User: The target is a four-helix bundle protein from Candidatus Roizmanbacteria: MYRFENLIVWNKSLEVVKKIYLFSEKLNDFALKDQLRRAATSVPINIAEGSGAEKDKEFKRYLYISRKSLFETLACLKIIKLLYKKEDKTIEEKINEVGKLLNGLIKKVKLSV
The starting nanobody, numbered sequentially, is: QVQLVESGGGLVQAGASLRLSCAASGSLSGVFIFRGGWYRQAPGKQRELVAAIGIRSGRTNYADSVKGRFTISRDRAKNMVYLQMNSLKPEDTAVYYCNFLYIEAGEFYGSWGQGTQVTVSS

Predicted structure:
């Protein structure tokens, strides 16, 4: 229906969000849990908002914001592993896949200066 | 699901203005709204997009028939979207519906309001 619904990266980023919610369900560190969930959810939101842009420069800006949120998600996961010895390698693999798709999309989008 | 409440419709004369409001209600914890929009449906016609706004970006999109007359805006803190309708014409007569797109726990949703009648007499 909406153009962003057909973006592979957007659908894959939703899968990451679902996995993050399941992974963090029992986490008692509520501040870190909230930060992780917000960072993860920002990934698809910025892709969707950027996909509506008429200018490639604006779209690319939102893709950069999305990529930053993906890195923050990964950082939160690594901190959780360090502090609580809790990890899910399938989530990190999915994050890496989304990162590659984001980078590919960023390169594909023309800059308008 | 997020419940939407529209207000601001009514009966006005051609050339008048109206302001429509749409508020998201219910539990919004963990709800990430990213797009708001106004659609309209006149008798015997299909529902059509009037205006849309990206909640974070503020980017707007308008139907050609309303450009320059209608303005969509949002209040992120209050989870509200507005449609300022100026220079109203009889052709603007329709039921106006608001729509929000959001994500909750990785699931994508769209919610619709019940609609508010706008009638523009000549």
């Amino acid at each position: 229906m909406y153009r962003f619904e057909n973006l592979i990266v957007w659908n894959k980023s939703l899968e990451v969000v679902k996995k993050i919610y399941l992974f963090s369900e029992k986490l008692n560190d509520f501040a870190l849990k909230d930060q992780l969930r917000r960072a993860a959810t920002s990934v698809p939101i910025n892709i969707a908002e950027g996909s509506g842009a008429e200018k490639d420069k604006e779209f690319k800006r939102y893709l950069y914001i999305s990529r930053k949120s993906l890195f923050e998600t990964l950082a939160c996961l690594k901190i959780i592993k360090l502090l609580y010895k809790k990890e899910d390698k399938t989530i990190e693999e999915k994050i890496n896949e989304v990162g590659k798709l984001l980078n590919g999309l960023i390169k594909k989008v023309k800059l308008s200066v | 699901q997020v419940q939407l409440v529209e207000s601001g419709g009514g009966l006005v004369q051609a050339g008048a203005s109206l302001r429509l409001s749409c508020a998201a209600s219910g539990s919004l914890s963990g709800v990430f709204i990213f797009r708001g929009g106004w659609y309209r449906q006149a008798p015997g016609k299909q529902r059509e997009l009037v205006a849309a706004i990206g909640i974070r970006s503020g980017r707007t999109n308008y139907a050609d028939s309303v450009k320059g007359r209608f303005t969509i805006s949002r209040d992120r803190a209050k989870n509200m979207v507005y449609l300022q309708m100026n220079s109203l014409k009889p052709e603007d007569t329709a039921v106006y519906y608001c729509n929000f797109l959001y994500i909750e726990a990785g699931e994508f949703y769209g919610s619709w309001g019940q609609g508010t009648q706008v009638t523009v007499s000549s």
How does it sit?

Advisor: All structures and outcomes here are computed predictions, and real binding may differ. In CDR1, Phe32 and Phe34 flank target Ile45. CDR2 residues 55 to 57 hydrogen-bond to target Glu49, while binder Arg59 reaches target Gly52 to Glu54. CDR3 stretches from the target's Tyr2 to its Tyr21.

User: What does binder mutation Ala105Gly do?

Advisor: It is predicted to be deleterious. The CDR3 alanine rests against target Tyr21, whereas glycine only grazes Val17, Lys18 and Tyr21. Losing the methyl probably weakens packing and loosens the loop. Binder Arg56 gains a hydrogen bond to target Ser42, but binder Arg59 loses its packing against Gly52. The starting design remains the running best.

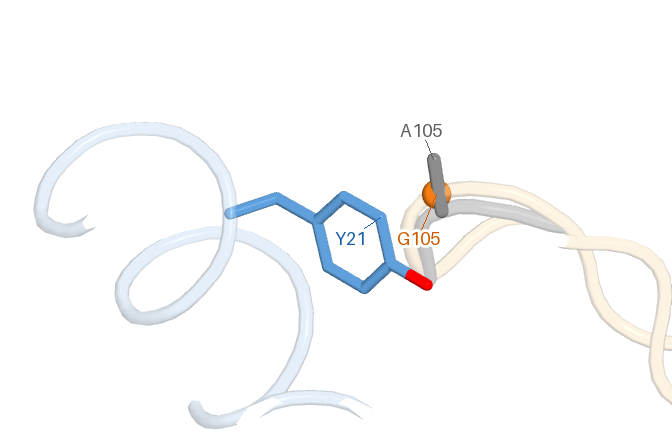
Ala105Gly beside target Tyr21, with the old side chain gray, the new orange and target residues blue. Throughout, dashed lines are the polar contacts of just the one model drawn; the description keeps to bonds found in a majority of the models.

User: What about Phe34Met with Ala105Leu?

Advisor: The pair is expected to reduce affinity sharply. Phe34 lies against target Phe4, Ile45 and Ala48, and the mutant has no reliable placement. Flexible methionine may fill that patch poorly, or leucine may crowd target Tyr21.

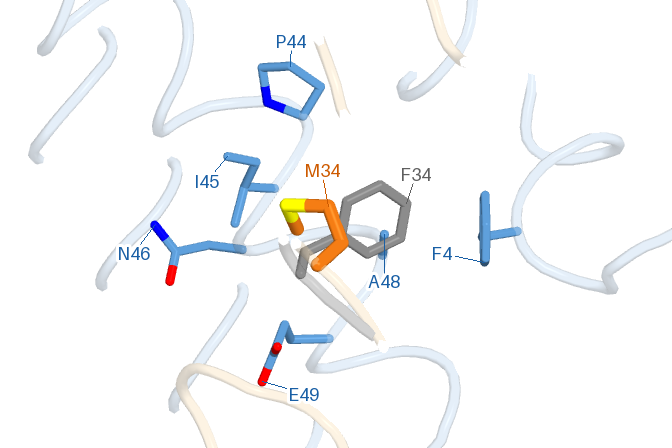
Phe34Met overlaid on the earlier pose, near target Phe4, Ile45 and Ala48.

User: And Phe34Trp with Gly106Tyr?

Advisor: This is predicted to be very harmful, leaving the binding mode uncertain. Tryptophan enlarges the ring facing target Phe4, and tyrosine replaces a CDR3 glycine that skims target Leu14, Val17 and Lys18. Either could be too bulky.

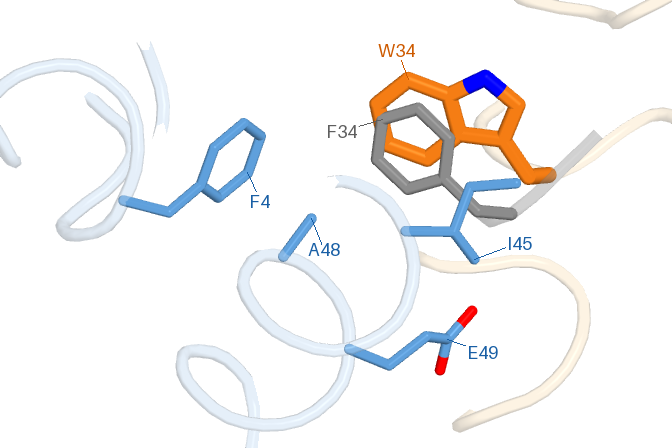
Phe34Trp near target Phe4, Ile45 and Ala48.

User: How does Leu101Gln with Ala105Gly fare?

Advisor: The combination is predicted to be severely damaging, with no dependable pose. Ala105Gly alone costs less, which implicates the glutamine. Its polar amide probably suits the ring of target Tyr2 less well than the CDR3 leucine does.

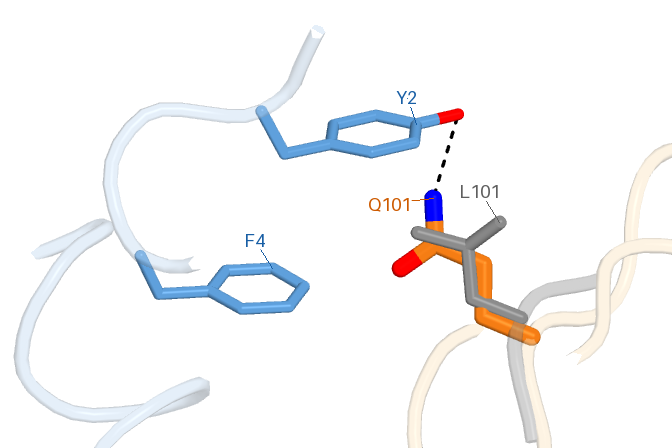
Leu101Gln near target Tyr2 and Phe4.

User: What happens with Phe34Lys and Ala105Tyr?

Advisor: Affinity is expected to fall steeply, and the complex becomes uncertain. Lysine would bring charge to the hydrophobic patch around target Ile45, while tyrosine adds bulk beside target Tyr21. Their effects cannot be separated.

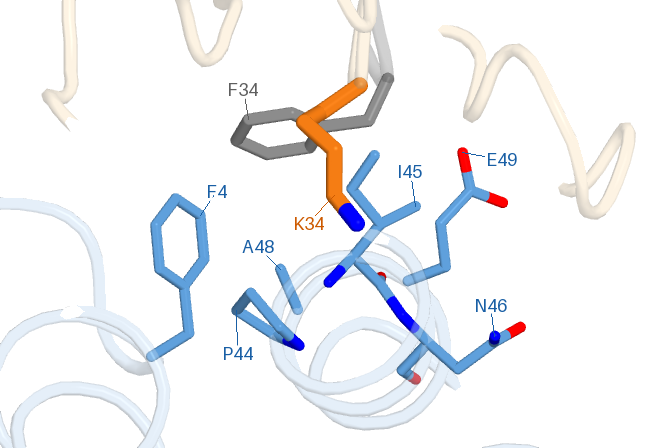
Phe34Lys superimposed on the earlier pose, near target Phe4, Ile45 and Ala48.

User: And Glu107Trp?

Advisor: It is predicted to be strongly deleterious. This CDR3 glutamate forms a salt bridge with target Lys18, and the mutant finds no convincing position. The charge pair probably matters, though the indole's size may also interfere.

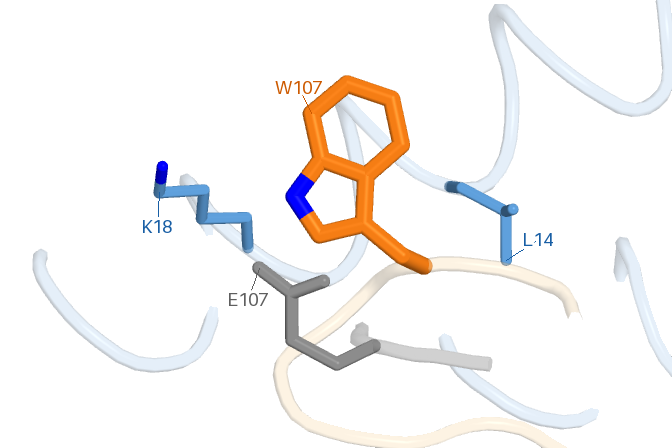
Glu107Trp beside target Leu14 and Lys18.

User: What does Ala105Trp do?

Advisor: It is predicted to be harmful. Tryptophan keeps the contact with target Tyr21 and adds Glu25, while binder Arg56 gains the bond to target Ser42. These contacts do not explain the loss, but the glycine and tryptophan results together suggest that alanine's size suits the site.

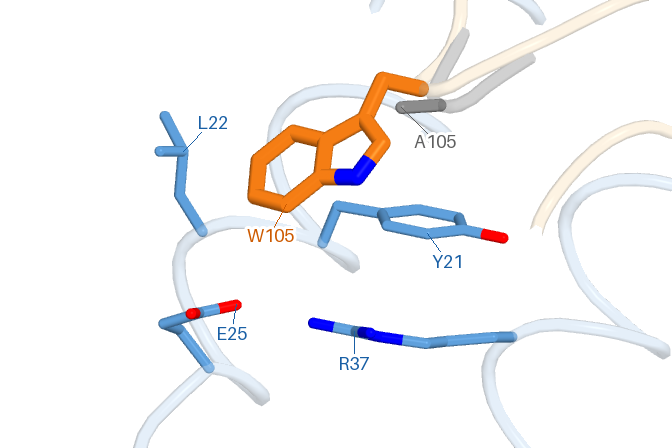
Ala105Trp among target Tyr21, Leu22, Glu25 and Arg37.

User: What about Arg56Tyr with Ser57Thr?

Advisor: Together they are expected to reduce affinity greatly, and no trustworthy pose emerges. Both original CDR2 residues make backbone hydrogen bonds to target Glu49; the serine also bonds through its side chain and touches target Tyr62. Losing arginine's charge or adding threonine's branch could upset this arrangement.

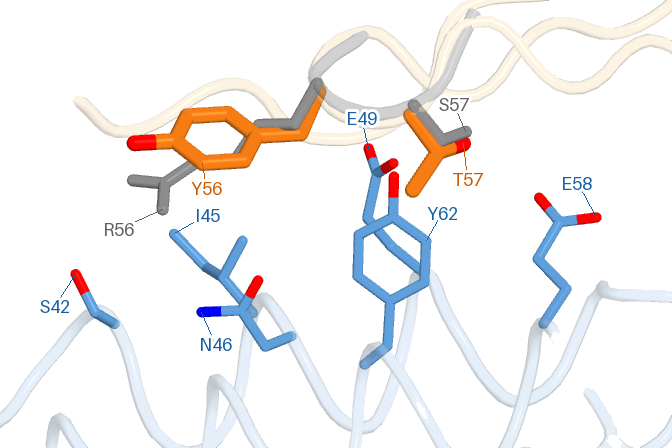
Arg56Tyr and Ser57Thr laid over the earlier pose, near target Ser42, Glu49 and Tyr62.

User: How about Phe34Val?

Advisor: This mutation is predicted to be highly damaging, with no clear docking position. Valine is hydrophobic but probably too short to span target Phe4, Ile45 and Ala48 as the ring does.

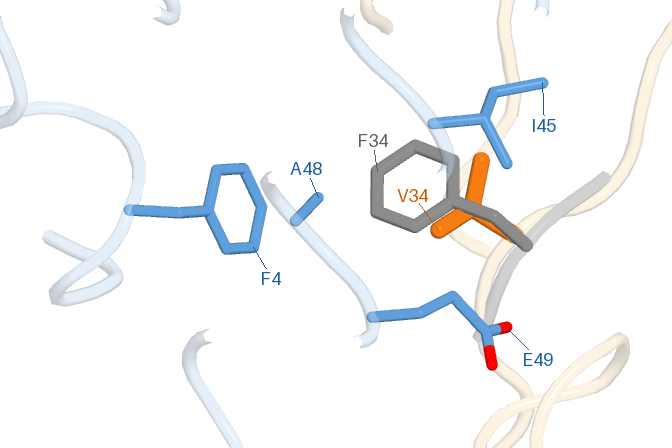
Phe34Val overlaid on the earlier pose, facing target Phe4, Ile45 and Ala48.

User: And Gly54Arg?

Advisor: It is predicted to be very harmful, and the placement becomes unreliable. This CDR2 glycine only brushes target Glu49. Despite its complementary charge, arginine may crowd the loop or distort the neighbouring backbone hydrogen bonds.

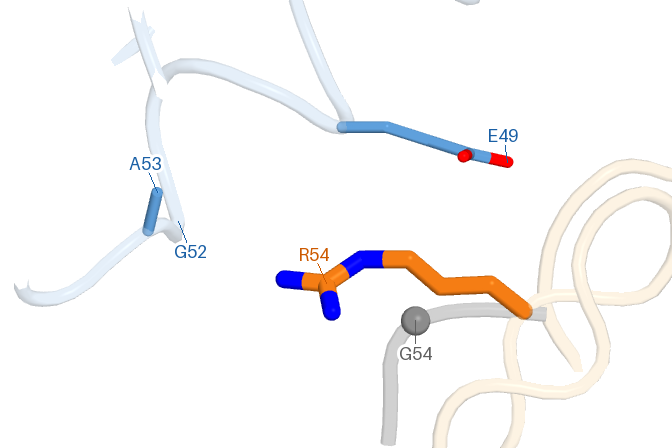
Gly54Arg near target Glu49, Gly52 and Ala53.

User: What do Arg59Ile and Leu101Asn do together?

Advisor: They are expected to reduce affinity heavily, leaving no credible pose. Isoleucine cannot make arginine's salt bridge to target Glu54 or its hydrogen bond to the Gly52 backbone. Asparagine puts a short polar group where leucine meets target Tyr2. This design cannot apportion the loss.

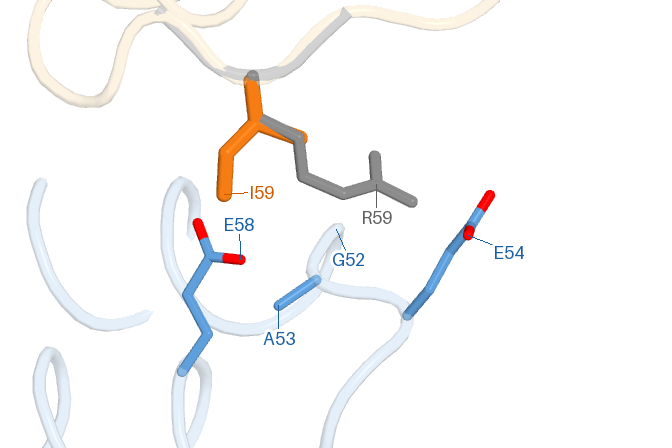
Arg59Ile superimposed on the earlier pose, near target Gly52, Ala53, Glu54 and Glu58.

User: And Glu107Phe with Phe108Tyr?

Advisor: This pair is predicted to be strongly deleterious, with the binding mode unresolved. The salt bridge to target Lys18 is again removed, which might suffice. Tyrosine also adds a hydroxyl where the CDR3 phenylalanine nestles among target Tyr2, Phe4, Glu5 and Trp10, with unknown effect.

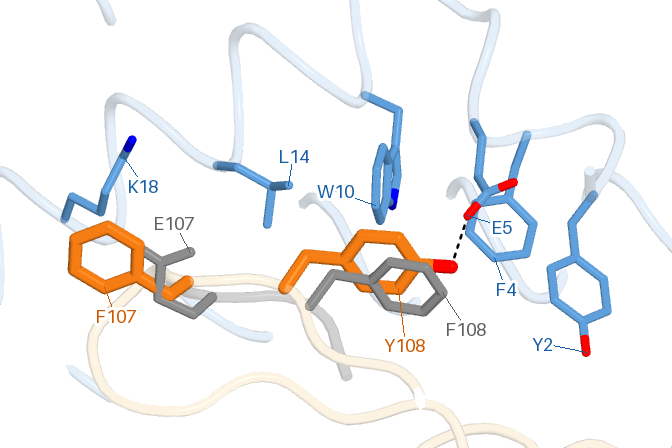
Glu107Phe and Phe108Tyr near target Tyr2, Phe4, Trp10 and Lys18.

User: What about Arg59Ile alone?

Advisor: It is predicted to be beneficial. Arginine's bonds to target Gly52 and Glu54 give way to isoleucine lying against Ala53, Glu58 and Tyr62. Binder Asn61 now hydrogen-bonds to the Gly52 backbone, binder Ser57 settles against target Glu49, and binder Arg56 bonds to target Ser42. Compact nonpolar packing apparently outweighs the salt bridge. This also points to Leu101Asn as the problem in the earlier pair. Arg59Ile is carried forward as the running best.

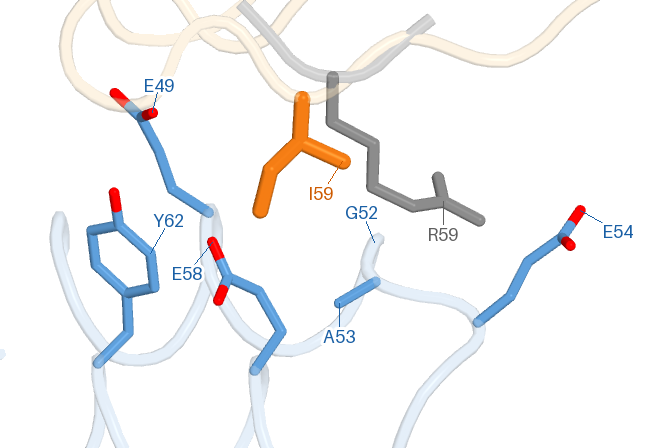
Arg59Ile among target Gly52, Ala53, Glu54, Glu58 and Tyr62.

User: On that background, what do Gly30Gln and Gly54Arg do?

Advisor: They are predicted to be severely damaging, and the nanobody cannot be placed reliably. Gly30, in CDR1, makes only glancing contact with target Tyr21. Arginine at 54, beside target Glu49, is already very unfavorable in the starting design, so glutamine's contribution is unclear.

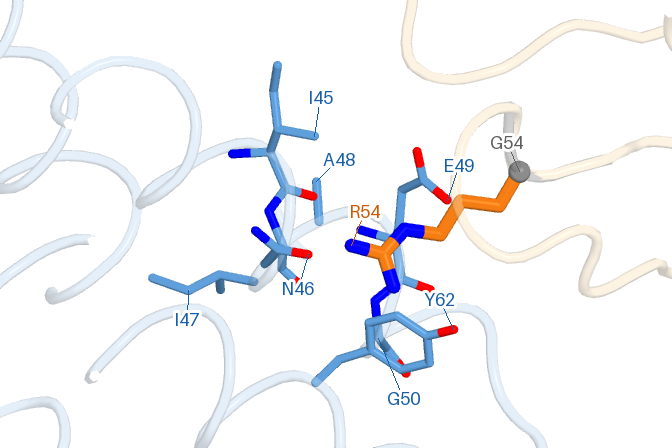
Gly54Arg laid over the earlier pose, near target Ile45, Glu49 and Tyr62.

User: And Phe32Asn with Phe108Trp?

Advisor: This design is expected to enhance affinity. Asparagine keeps phenylalanine's contacts with target Thr41 and Ile45 but drops Arg38. Tryptophan meets the same target residues as before, Tyr2, Phe4, Glu5 and Trp10, and its broader ring may cover them better. Neither mutation can be credited separately. Both join Ile59 in the running best.

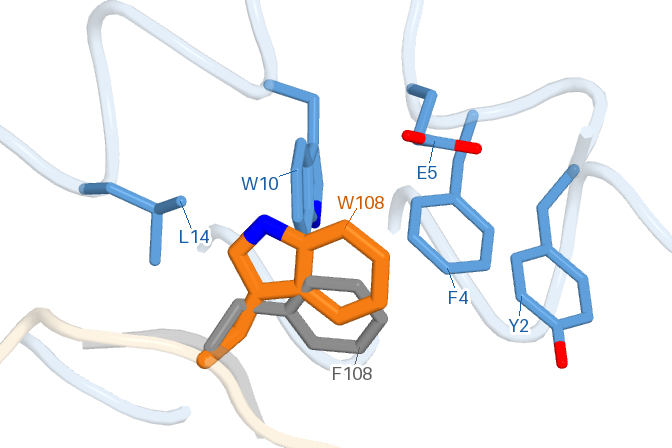
Phe108Trp among target Tyr2, Phe4, Glu5, Trp10 and Leu14.

User: What does Phe34Asp do there?

Advisor: It is predicted to be extremely harmful, with no well-defined complex. Aspartate removes the ring from target Phe4, Ile45 and Ala48 and probably leaves a charge poorly solvated against that hydrophobic surface.

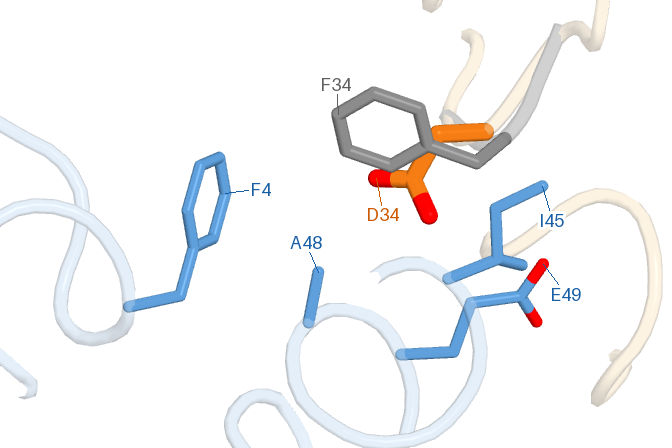
Phe34Asp overlaid on the earlier pose, near target Phe4, Ile45, Ala48 and Glu49.

User: Which design is best overall?

Advisor: The one carrying Phe32Asn, Arg59Ile and Phe108Trp is predicted to be far more favorable than the start. Its interface is confidently modelled and includes a hydrogen bond from framework Tyr39 to target Tyr2.

Its sequence is: QVQLVESGGGLVQAGASLRLSCAASGSLSGVNIFRGGWYRQAPGKQRELVAAIGIRSGITNYADSVKGRFTISRDRAKNMVYLQMNSLKPEDTAVYYCNFLYIEAGEWYGSWGQGTQVTVSS

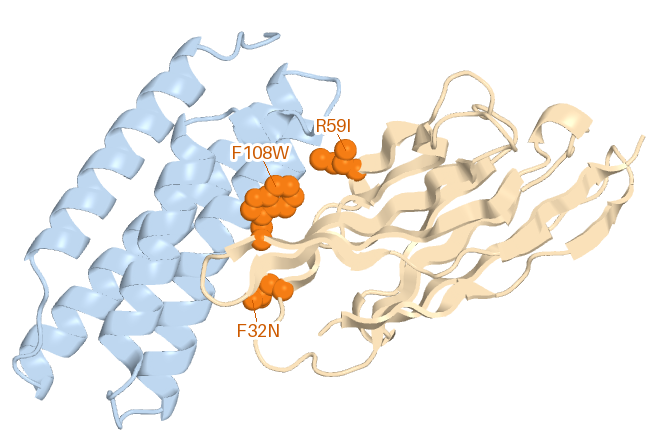
The final complex, with the target pale blue, the binder pale orange and side chains changed from the start as orange spheres.

User: What does this target want from a binder?

Advisor: The predictions favor hydrophobic cover around the target's Tyr2, Phe4, Trp10 and Ile45, supplied by phenylalanine at binder position 34, leucine at 101 and a large aromatic at 108. Tryptophan serves there, though its gain is seen only alongside Asn32.

They also favor glutamate at binder position 107 opposite target Lys18, alanine at 105 against target Tyr21, and isoleucine at 59 by target Ala53 and Tyr62. Binder Gly54, Arg56 and Ser57 are best kept, preserving the hydrogen bonds around target Glu49.

They disfavor small or charged side chains at binder position 34, polar amides at 101, aromatics at 107, arginine at 54, and both glycine and tryptophan at 105.